Scientist: Which surface does the binder cover?

Colleague: A patch of helix, loop and strand, rich in charged and aromatic side chains, on a BlaI/MecI/CopY family transcriptional regulator from Clostridium thermarum. Structures and binding effects alike are computed here, however plausible, and none is measured.

Scientist: The target sequence is: MSKYNISEAEWKVMECLWKNDSLTLKQISEELKDTKWSYTTIRTMVTRLMEKGAIGADKSSTSNFKYYALAPEKECKLEETRSFLKRVFGGSISTMVATLAKQETLSKEEVAELKKIIENMEGDQ

The starting antibody Fv, numbered sequentially along each chain, is: VH: EVQLVESGGGLVQPGGSLRLSCAASGFTISDYLMHWVRQAPGKGLEWVAKINALTGNTYYADSVKGRFTISADTSKNTAYLQMNSLRAEDTAVYYCSRSHPRRPGYPFDYWGQGTLVTVSS VL: DIQMTQSPSSLSASVGDRVTITCRASQDIDDDLAWYQQKPGKAPKLLIYSASTLQSGVPSRFSGSRSGTDFTLTISSLQPEDFATYYCQQRYKGSIYTFGQGTKVEIK

Folding the sequences together gives this model.
């Protein structure tokens, strides 16, 4: 189970905060302009993320709070990956890779990169 | 008293590696963002990398992405910069600095004295 | 990518002069700008953050201001110890930090 239970929409907000030290709602809105979400939608997601303990706020200015990530990016990505694998592939990375390979969705470059990653893991052991 | 002490600089050949250390005292690095900033001889300042020691998040300048890795060991109150595949243009004094993730403007309020890295054939 | 254009690249002035250094951002960065002083052979020292807030221990002859994307560092009465190179730094959103190229201040 994900410690923070971050939704797909909320994840976009988290990505903004992981890439930046802190942001105001205006700045989050600028980062997410391509989503075409309203300011109110973004405020709602920020409020939910605060309730979940995934972000904090610097309230030194009562009119222009800056928000920052509390949830670690690497931990959240790992938990999301595990949740996705469990839900879709029965928890099996090999099943996911086999599915992708069978559908020819991995480029030759991606296959080479994966082989290199696996080789480095074995060499480090 | 807040102090940052860099070490690990030296002479290295192109393609080589070095690991820089930044030992912090007078504060706990997990409360701050830790940064590396470099300055080539006679040139201006270039930000290199940062780590948020609380969240584990790291960020890099494009010029070093894929070659440099910033890390932190909170038990030793020390930040590190692993520099691989070094090039002549990486020759610089490397400064360690900090900023506060929850203060507006996140100023680099304390700096170490720097450690020189020379990359030459 | 936010570019910081600092001017002039160097200047000479006499003790007691008012000195102005400017930094222009390539886009709106709110007040997320800092000024640093660096003397030869030394690490940079923070002077001003949030465009206009003076760091503790910095003499009051230093001040910063903002007009849109133009930022100004002013030394109201130049002192001999102000011989240094000055850098602005944008800190907008805090993901990537860009320094201006520096302004060397020489005392006549």
């Amino acid at each position: 189970m994900s410690k923070y239970n971050i939704s797909e929409a909320e994840w976009k907000v988290m990505e903004c905060l992981w890439k930046n030290d802190s942001l105001t709602l205006k700045q989050i809105s600028e980062e997410l302009k391509d989503t075409k979400w309203s300011y109110t939608t973004i405020r709602t997601m920020v409020t939910r993320l605060m309730e979940k303990g995934a972000i904090g706020a610097d309230k030194s200015s009562t009119s222009n709070f800056k928000y920052y990530a509390l949830a670690p990016e690497k931990e959240c990505k790992l938990e999301e990956t595990r949740s996705f694998l469990k839900r879709v592939f029965g928890g099996s990375i090999s099943t996911m890779v086999a599915t992708l390979a069978k559908q020819e969705t991995l480029s030759k470059e991606e296959v080479a990169e994966l082989k290199k990653i696996i080789e480095n893991m074995e060499g480090d052991q | 008293e807040v102090q940052l002490v860099e070490s690990g600089g030296g002479l290295v050949q192109p393609g080589g590696s070095l690991r820089l250390s930044c030992a912090a005292s007078g504060f706990t690095i997990s409360d701050y963002l830790m940064h590396w900033v470099r300055q080539a001889p006679g040139k201006g300042l270039e930000w290199v990398a940062k780590i948020n020691a609380l969240t584990g998040n790291t960020y890099y300048a494009d010029s070093v992405k894929g070659r440099f890795t910033i890390s932190a060991d909170t038990s030793k109150n020390t930040a590190y910069l692993q520099m691989n595949s070094l090039r002549a243009e990486d020759t610089a004094v490397y400064y360690c600095s900090r900023s506060h993730p929850r203060r507006p403007g996140y100023p680099f309020d304390y700096w170490g004295q720097g450690t020189l890295v020379t990359v030459s054939s | 990518d936010i570019q910081m254009t600092q001017s002039p690249s160097s200047l000479s002035a006499s003790v007691g002069d008012r000195v102005t250094i400017t930094c222009r951002a390539s886009q709106d960065i709110d007040d997320d700008l800092a000024w640093y002083q660096q003397k030869p052979g030394k690490a940079p020292k923070l002077l001003i953050y949030s465009a206009s807030t003076l760091q503790s221990g910095v003499p009051s002859r230093f001040s910063g201001s903002r007009s849109g994307t133009d930022f100004t560092l002013t030394i109201s009465s130049l002192q001999p110890e102000d011989f240094a190179t000055y850098y602005c730094q944008q800190r907008y959103k805090g993901s990537i930090y860009t320094f201006g190229q520096g302004t060397k201040v020489e005392i006549k």

What's VH Tyr59→Arg/VL Tyr97→Asp likely to do to binding?

Colleague: Likely very little. VH Tyr59 lies against target Trp18 and Lys19 and hydrogen-bonds to their backbone, whereas arginine only grazes Lys19. VL Asp97 loses the tyrosine's bond to target Asp21, and contacts with target Gln27 and Glu30 also go. These losses don't explain the tie. The starting design remains the parent sequence.

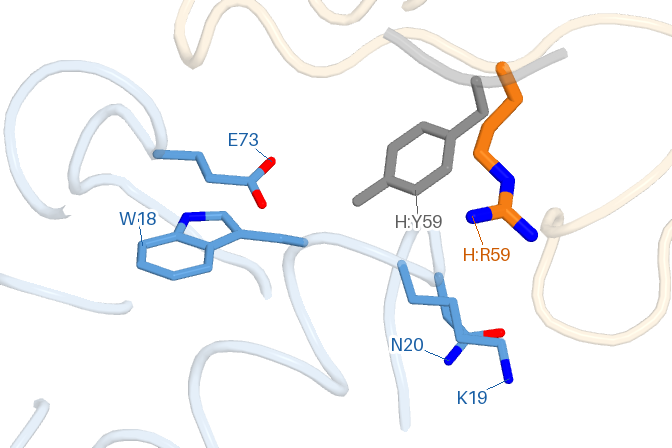
VH Tyr59→Arg near target Trp18 and Lys19, with the old side chain gray, the new one orange and target residues blue. Only one of the repeated predictions is pictured each time, with dashes for its possible hydrogen bonds; the description keeps to bonds found in a majority of the models.

Scientist: True or false: VH Tyr59→Thr/VL Gly94→Arg would outperform the parent sequence.

Colleague: False, it's predicted to underperform. No reliable binding arrangement emerges. Threonine may be too short to replace the VH tyrosine's contacts, or arginine may crowd the VL loop where glycine skims target Asp21. The two can't be separated.

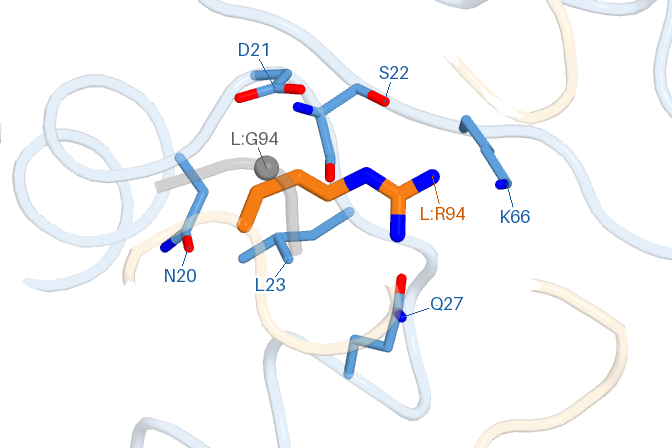
VL Gly94→Arg near target Asn20, Asp21 and Ser22.

Scientist: Does VL Asp30→Lys make this a better binder?

Colleague: No, a worse one in the prediction. The aspartate, in CDR-L1, forms a salt bridge with target Lys26. The variant's placement is uncertain, but swapping that attraction for two neighboring positive charges is a plausible cause.

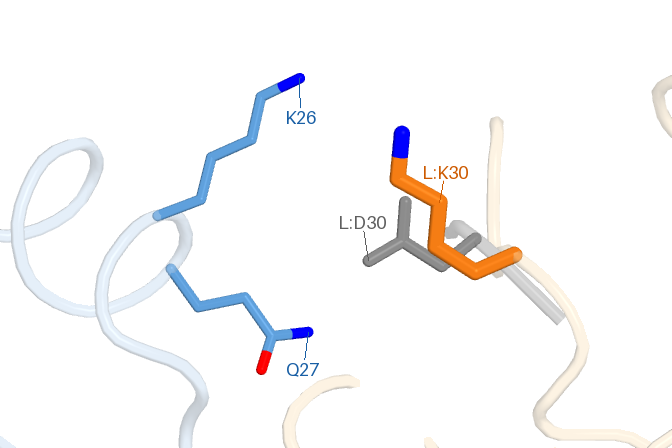
VL Asp30→Lys near target Lys26 and Gln27.

Scientist: Tell me what VH Thr55→Val/VL Asp32→Glu does to affinity.

Colleague: It leaves predicted affinity about the same. VH Thr55 rests on target Pro72, while the similarly sized valine only brushes that area. VL Glu32 keeps the salt bridge to target Lys66 and adds a hydrogen bond to Gln27. Conserving the charge probably helps, but the parent sequence stays.

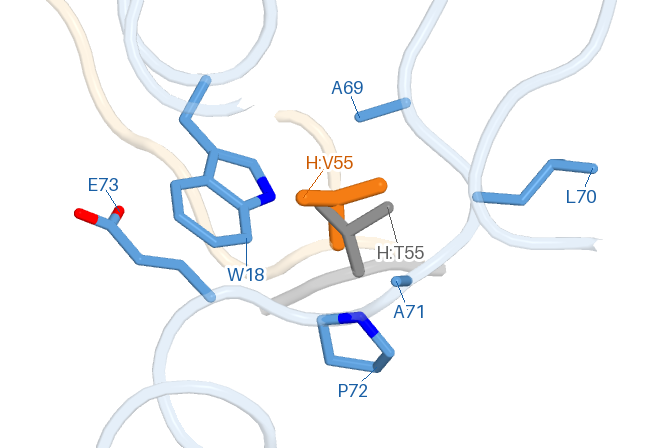
VH Thr55→Val near target Trp18, Pro72 and Glu73.

Scientist: What's VH Arg102→Asn/VL Ser95→Met likely to do?

Colleague: Likely diminish binding. VH Arg102 lies against target Tyr68, and VL Ser95 nestles against target Asn20 with a hydrogen bond. Asparagine shortens the first side chain and methionine removes the second's hydroxyl. Either could matter, and the modelled complex is too uncertain to say which.

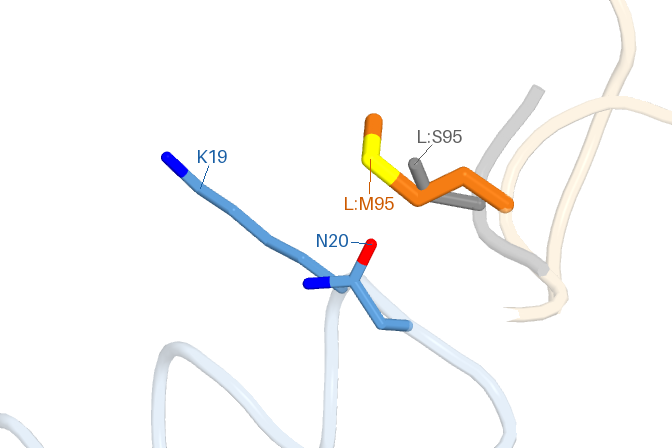
VL Ser95→Met near target Lys19 and Asn20.

Scientist: True or false: VH Thr55→Val/VL Ser95→Leu would beat the parent sequence.

Colleague: False, it's expected to bind less well, again without a dependable structure. That valine was tolerated earlier, albeit with another partner, so suspicion falls on leucine. The spot beside target Asn20 may need something small and polar.

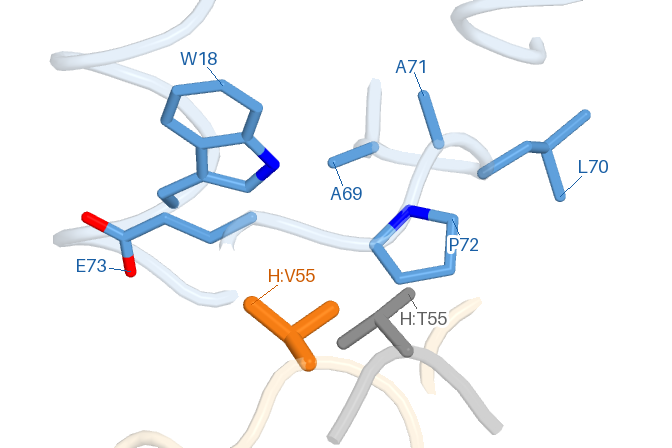
VH Thr55→Val beside target Ala69, Pro72 and Glu73.

Scientist: Does VH Pro101→Tyr/VH Gly105→Ser improve the binder?

Colleague: Yes, it's predicted to. Both original CDR-H3 residues make only glancing contact. Now VH Tyr101 lies against target Tyr68 and hydrogen-bonds to the backbone of Ala69, while VH Ser105 bonds to target Lys66. This seems to outweigh losses at target Trp18, Lys19 and Glu30, though neither substitution can be credited alone. This design becomes the parent sequence.

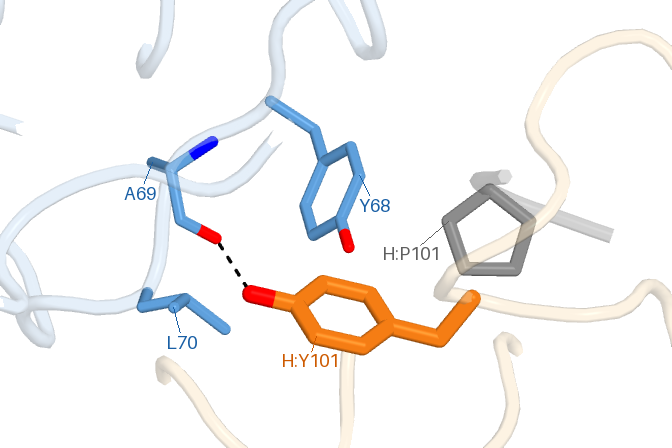
VH Pro101→Tyr near target Tyr68, Ala69 and Leu70.

Scientist: Tell me what VH Arg102→Val does to affinity.

Colleague: It lowers the computed affinity. Both side chains lie against target Tyr68, so the contacts don't explain the drop. Arginine's length or charge may suit the aromatic ring better.

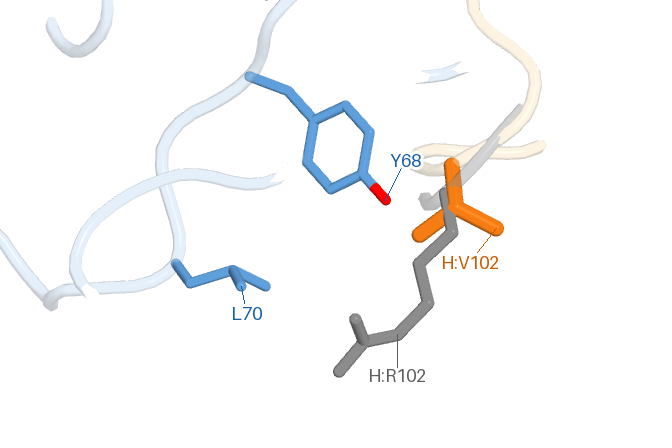
VH Arg102→Val near target Tyr68 and Leu70.

Scientist: What's VH Ala53→Leu/VL Lys93→Tyr likely to do to binding?

Colleague: Likely enhance it. VH position 53 has no lasting target contact either way. VL Tyr93 gives up the lysine's salt bridge to target Glu31 and its backbone bonds to Asp21 and Ser22, but stays against Leu23 and Gln27, a surface that may suit a ring. VH Thr55 leaves target Pro72, while new hydrogen bonds link VH Asn52 to target Asp21, VH Asn57 to Trp18 and VL Tyr92 to Gln27. The gain may come from that resettling, and both substitutions carry forward.

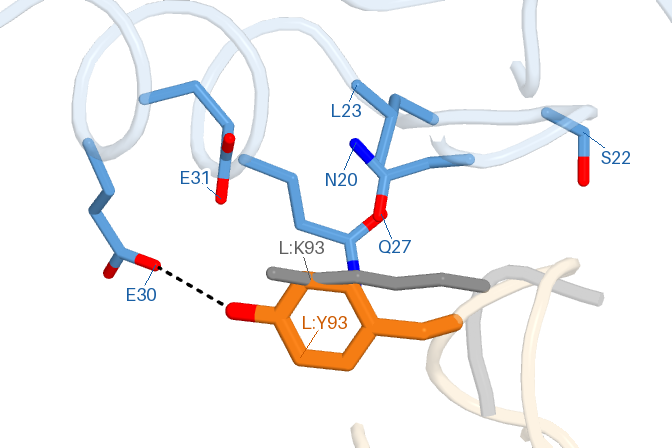
VL Lys93→Tyr near target Leu23, Gln27 and Glu31.

Scientist: True or false: VH Phe108→Met would outperform the parent sequence.

Colleague: True, it's predicted to. Neither residue steadily touches the target, but VH Ser105 gains a backbone hydrogen bond to target Asp58. The flexible methionine perhaps lets CDR-H3 settle differently. It joins the parent sequence.

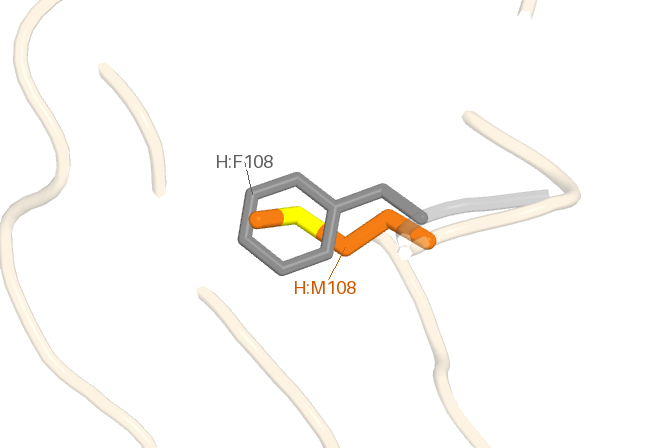
VH Phe108→Met, with no target residue close enough to draw.

Scientist: Does VL Tyr92→Gln make it a better binder?

Colleague: No, a worse one by the prediction. The tyrosine leans on target Gln27 and bonds to it through its own backbone, whereas glutamine holds no stable contact. Backbone bonds from VL Arg91 to target Lys66 and VL Gly94 to Ser22 vanish too. Some hydrogen bonds form elsewhere, but VL Arg91 ends up near the like-charged Lys66. The ring probably helps position CDR-L3.

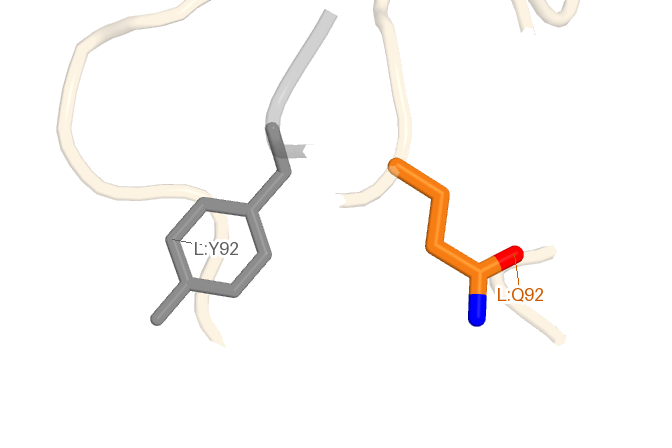
VL Tyr92→Gln, with the old binder laid onto the new pose and no target residue close enough to draw.

Scientist: Tell me what VH Tyr59→Arg/VL Ser50→Ala does to affinity.

Colleague: It's expected to lower it. VH Tyr59 by now bonds to the target's Trp18 backbone and to Asp21, while arginine bonds only to the Lys19 backbone. VL position 50 makes no consistent contact in either form. VL Tyr93 picks up target Glu31, but VH Asn57 loses Glu73, and the same two CDR-L3 backbone bonds break. Arginine was in a tied design earlier, so any cost it carries seems to depend on context.

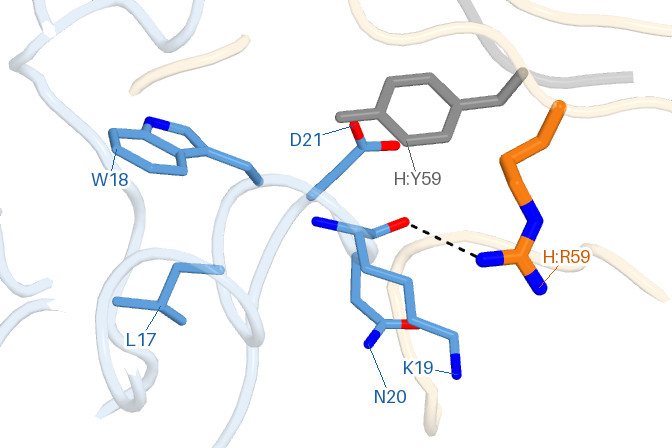
VH Tyr59→Arg near target Trp18, Lys19 and Asp21.

Scientist: What's VH Tyr101→Ile/VL Gly94→Gln likely to do?

Colleague: Likely nothing much. VH Tyr101 now only skims target Tyr68, as does isoleucine, so the ring looks dispensable. At VL position 94, the backbone bond shifts from target Ser22 to Asn20. VH Thr55 gains contact with target Ala69, while bonds to Asp58, Asn64 and Lys66 go. The parent sequence is unchanged.

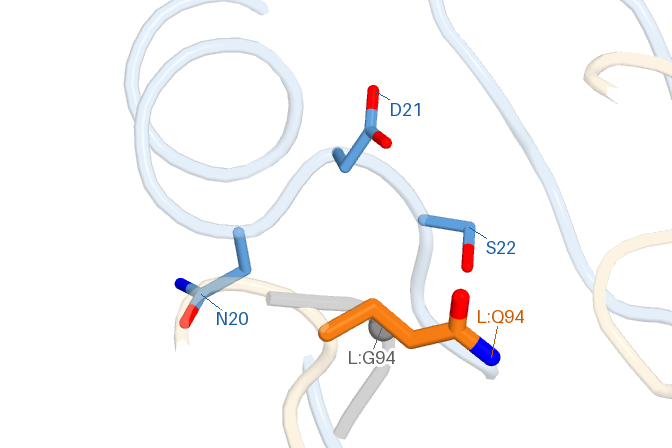
VL Gly94→Gln near target Asn20, Asp21 and Ser22.

Scientist: True or false: VH Asn57→Met/VH Arg102→Phe would bind better than the parent sequence.

Colleague: False, it's predicted to fall far short. VH Asn57 hydrogen-bonds to target Glu73 and the Trp18 backbone, and methionine, lacking the amide, merely grazes them. VH Phe102 covers target Leu70 as well as Tyr68, yet CDR-L3 loses backbone bonds to target Asn20, Ser22 and Lys66. The added hydrophobic contact apparently can't make up for the polar losses, though either substitution could be responsible.

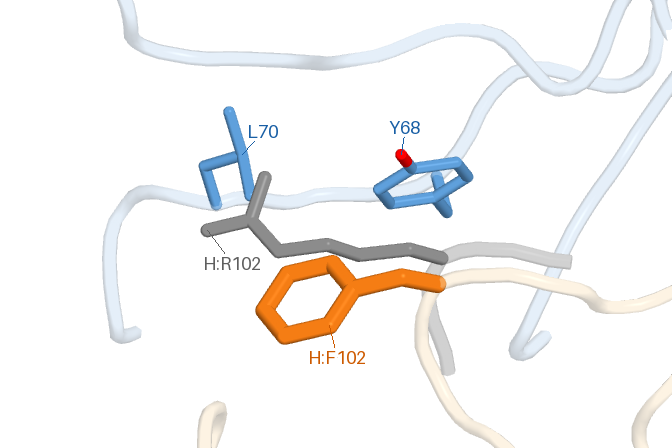
VH Arg102→Phe near target Tyr68 and Leu70.

Scientist: Does VH Leu33→Val/VH Tyr101→Ala make this a better binder?

Colleague: Yes, the prediction says so. Before and after, VH position 33 only brushes target Asp21, and position 101 only brushes Tyr68. Smaller side chains may let neighbors settle: VH Asn52 now presses against target Asp21, VH Thr55 meets Ala69, and VL Asp28 forms a salt bridge with Lys26. Contacts with target Leu70 and Ser22 are lost. Both substitutions are kept.

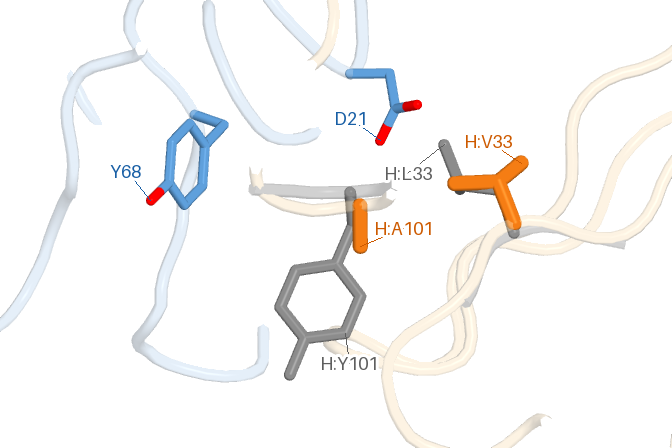
VH Leu33→Val and VH Tyr101→Ala near target Asp21 and Tyr68.

Scientist: Which design is best overall?

Colleague: That last one, with a confidently modelled interface and far better predicted binding than the start. It carries VH Leu33→Val/Ala53→Leu/Pro101→Ala/Gly105→Ser/Phe108→Met and VL Lys93→Tyr.

Its sequence is: VH: EVQLVESGGGLVQPGGSLRLSCAASGFTISDYVMHWVRQAPGKGLEWVAKINLLTGNTYYADSVKGRFTISADTSKNTAYLQMNSLRAEDTAVYYCSRSHARRPSYPMDYWGQGTLVTVSS VL: DIQMTQSPSSLSASVGDRVTITCRASQDIDDDLAWYQQKPGKAPKLLIYSASTLQSGVPSRFSGSRSGTDFTLTISSLQPEDFATYYCQQRYYGSIYTFGQGTKVEIK

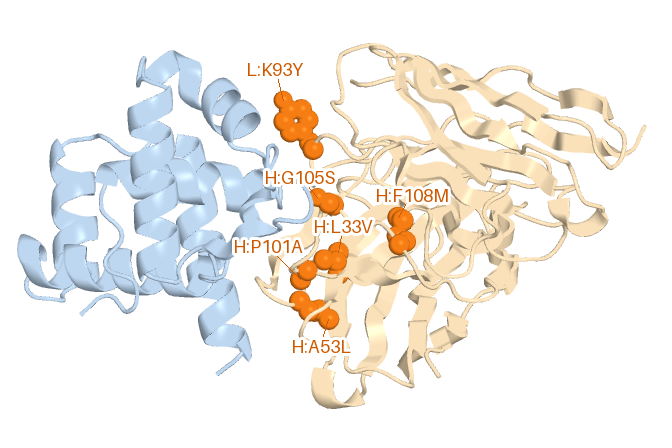
The whole final complex, with the target pale blue, the binder pale orange and side chains that differ from the start as orange spheres.

Scientist: So what does this target want from a binder?

Colleague: The predictions favor acidic side chains at VL 28 and 30 facing target Lys26, and at VL 32 facing Lys66. They favor tyrosines at VL 92 and 93 over target Gln27 and Leu23, and a small, polar VL Ser95 at Asn20. VH Lys50, Asn52 and Tyr59 surround target Asp21, while the amide of VH Asn57 suits Trp18 and Glu73. In CDR-H3, Arg102 and Pro104 cover target Tyr68 and Ser105 bonds to Asp58. Small residues suffice at VH 33 and 101, and methionine is favored at VH 108, away from the contact surface.

The predictions argue against a positive charge at VL 30, losing the ring at VL 92 or shortening VH Arg102. From paired substitutions only, they also warn against bulky hydrophobic residues at VL 95 or VH 57.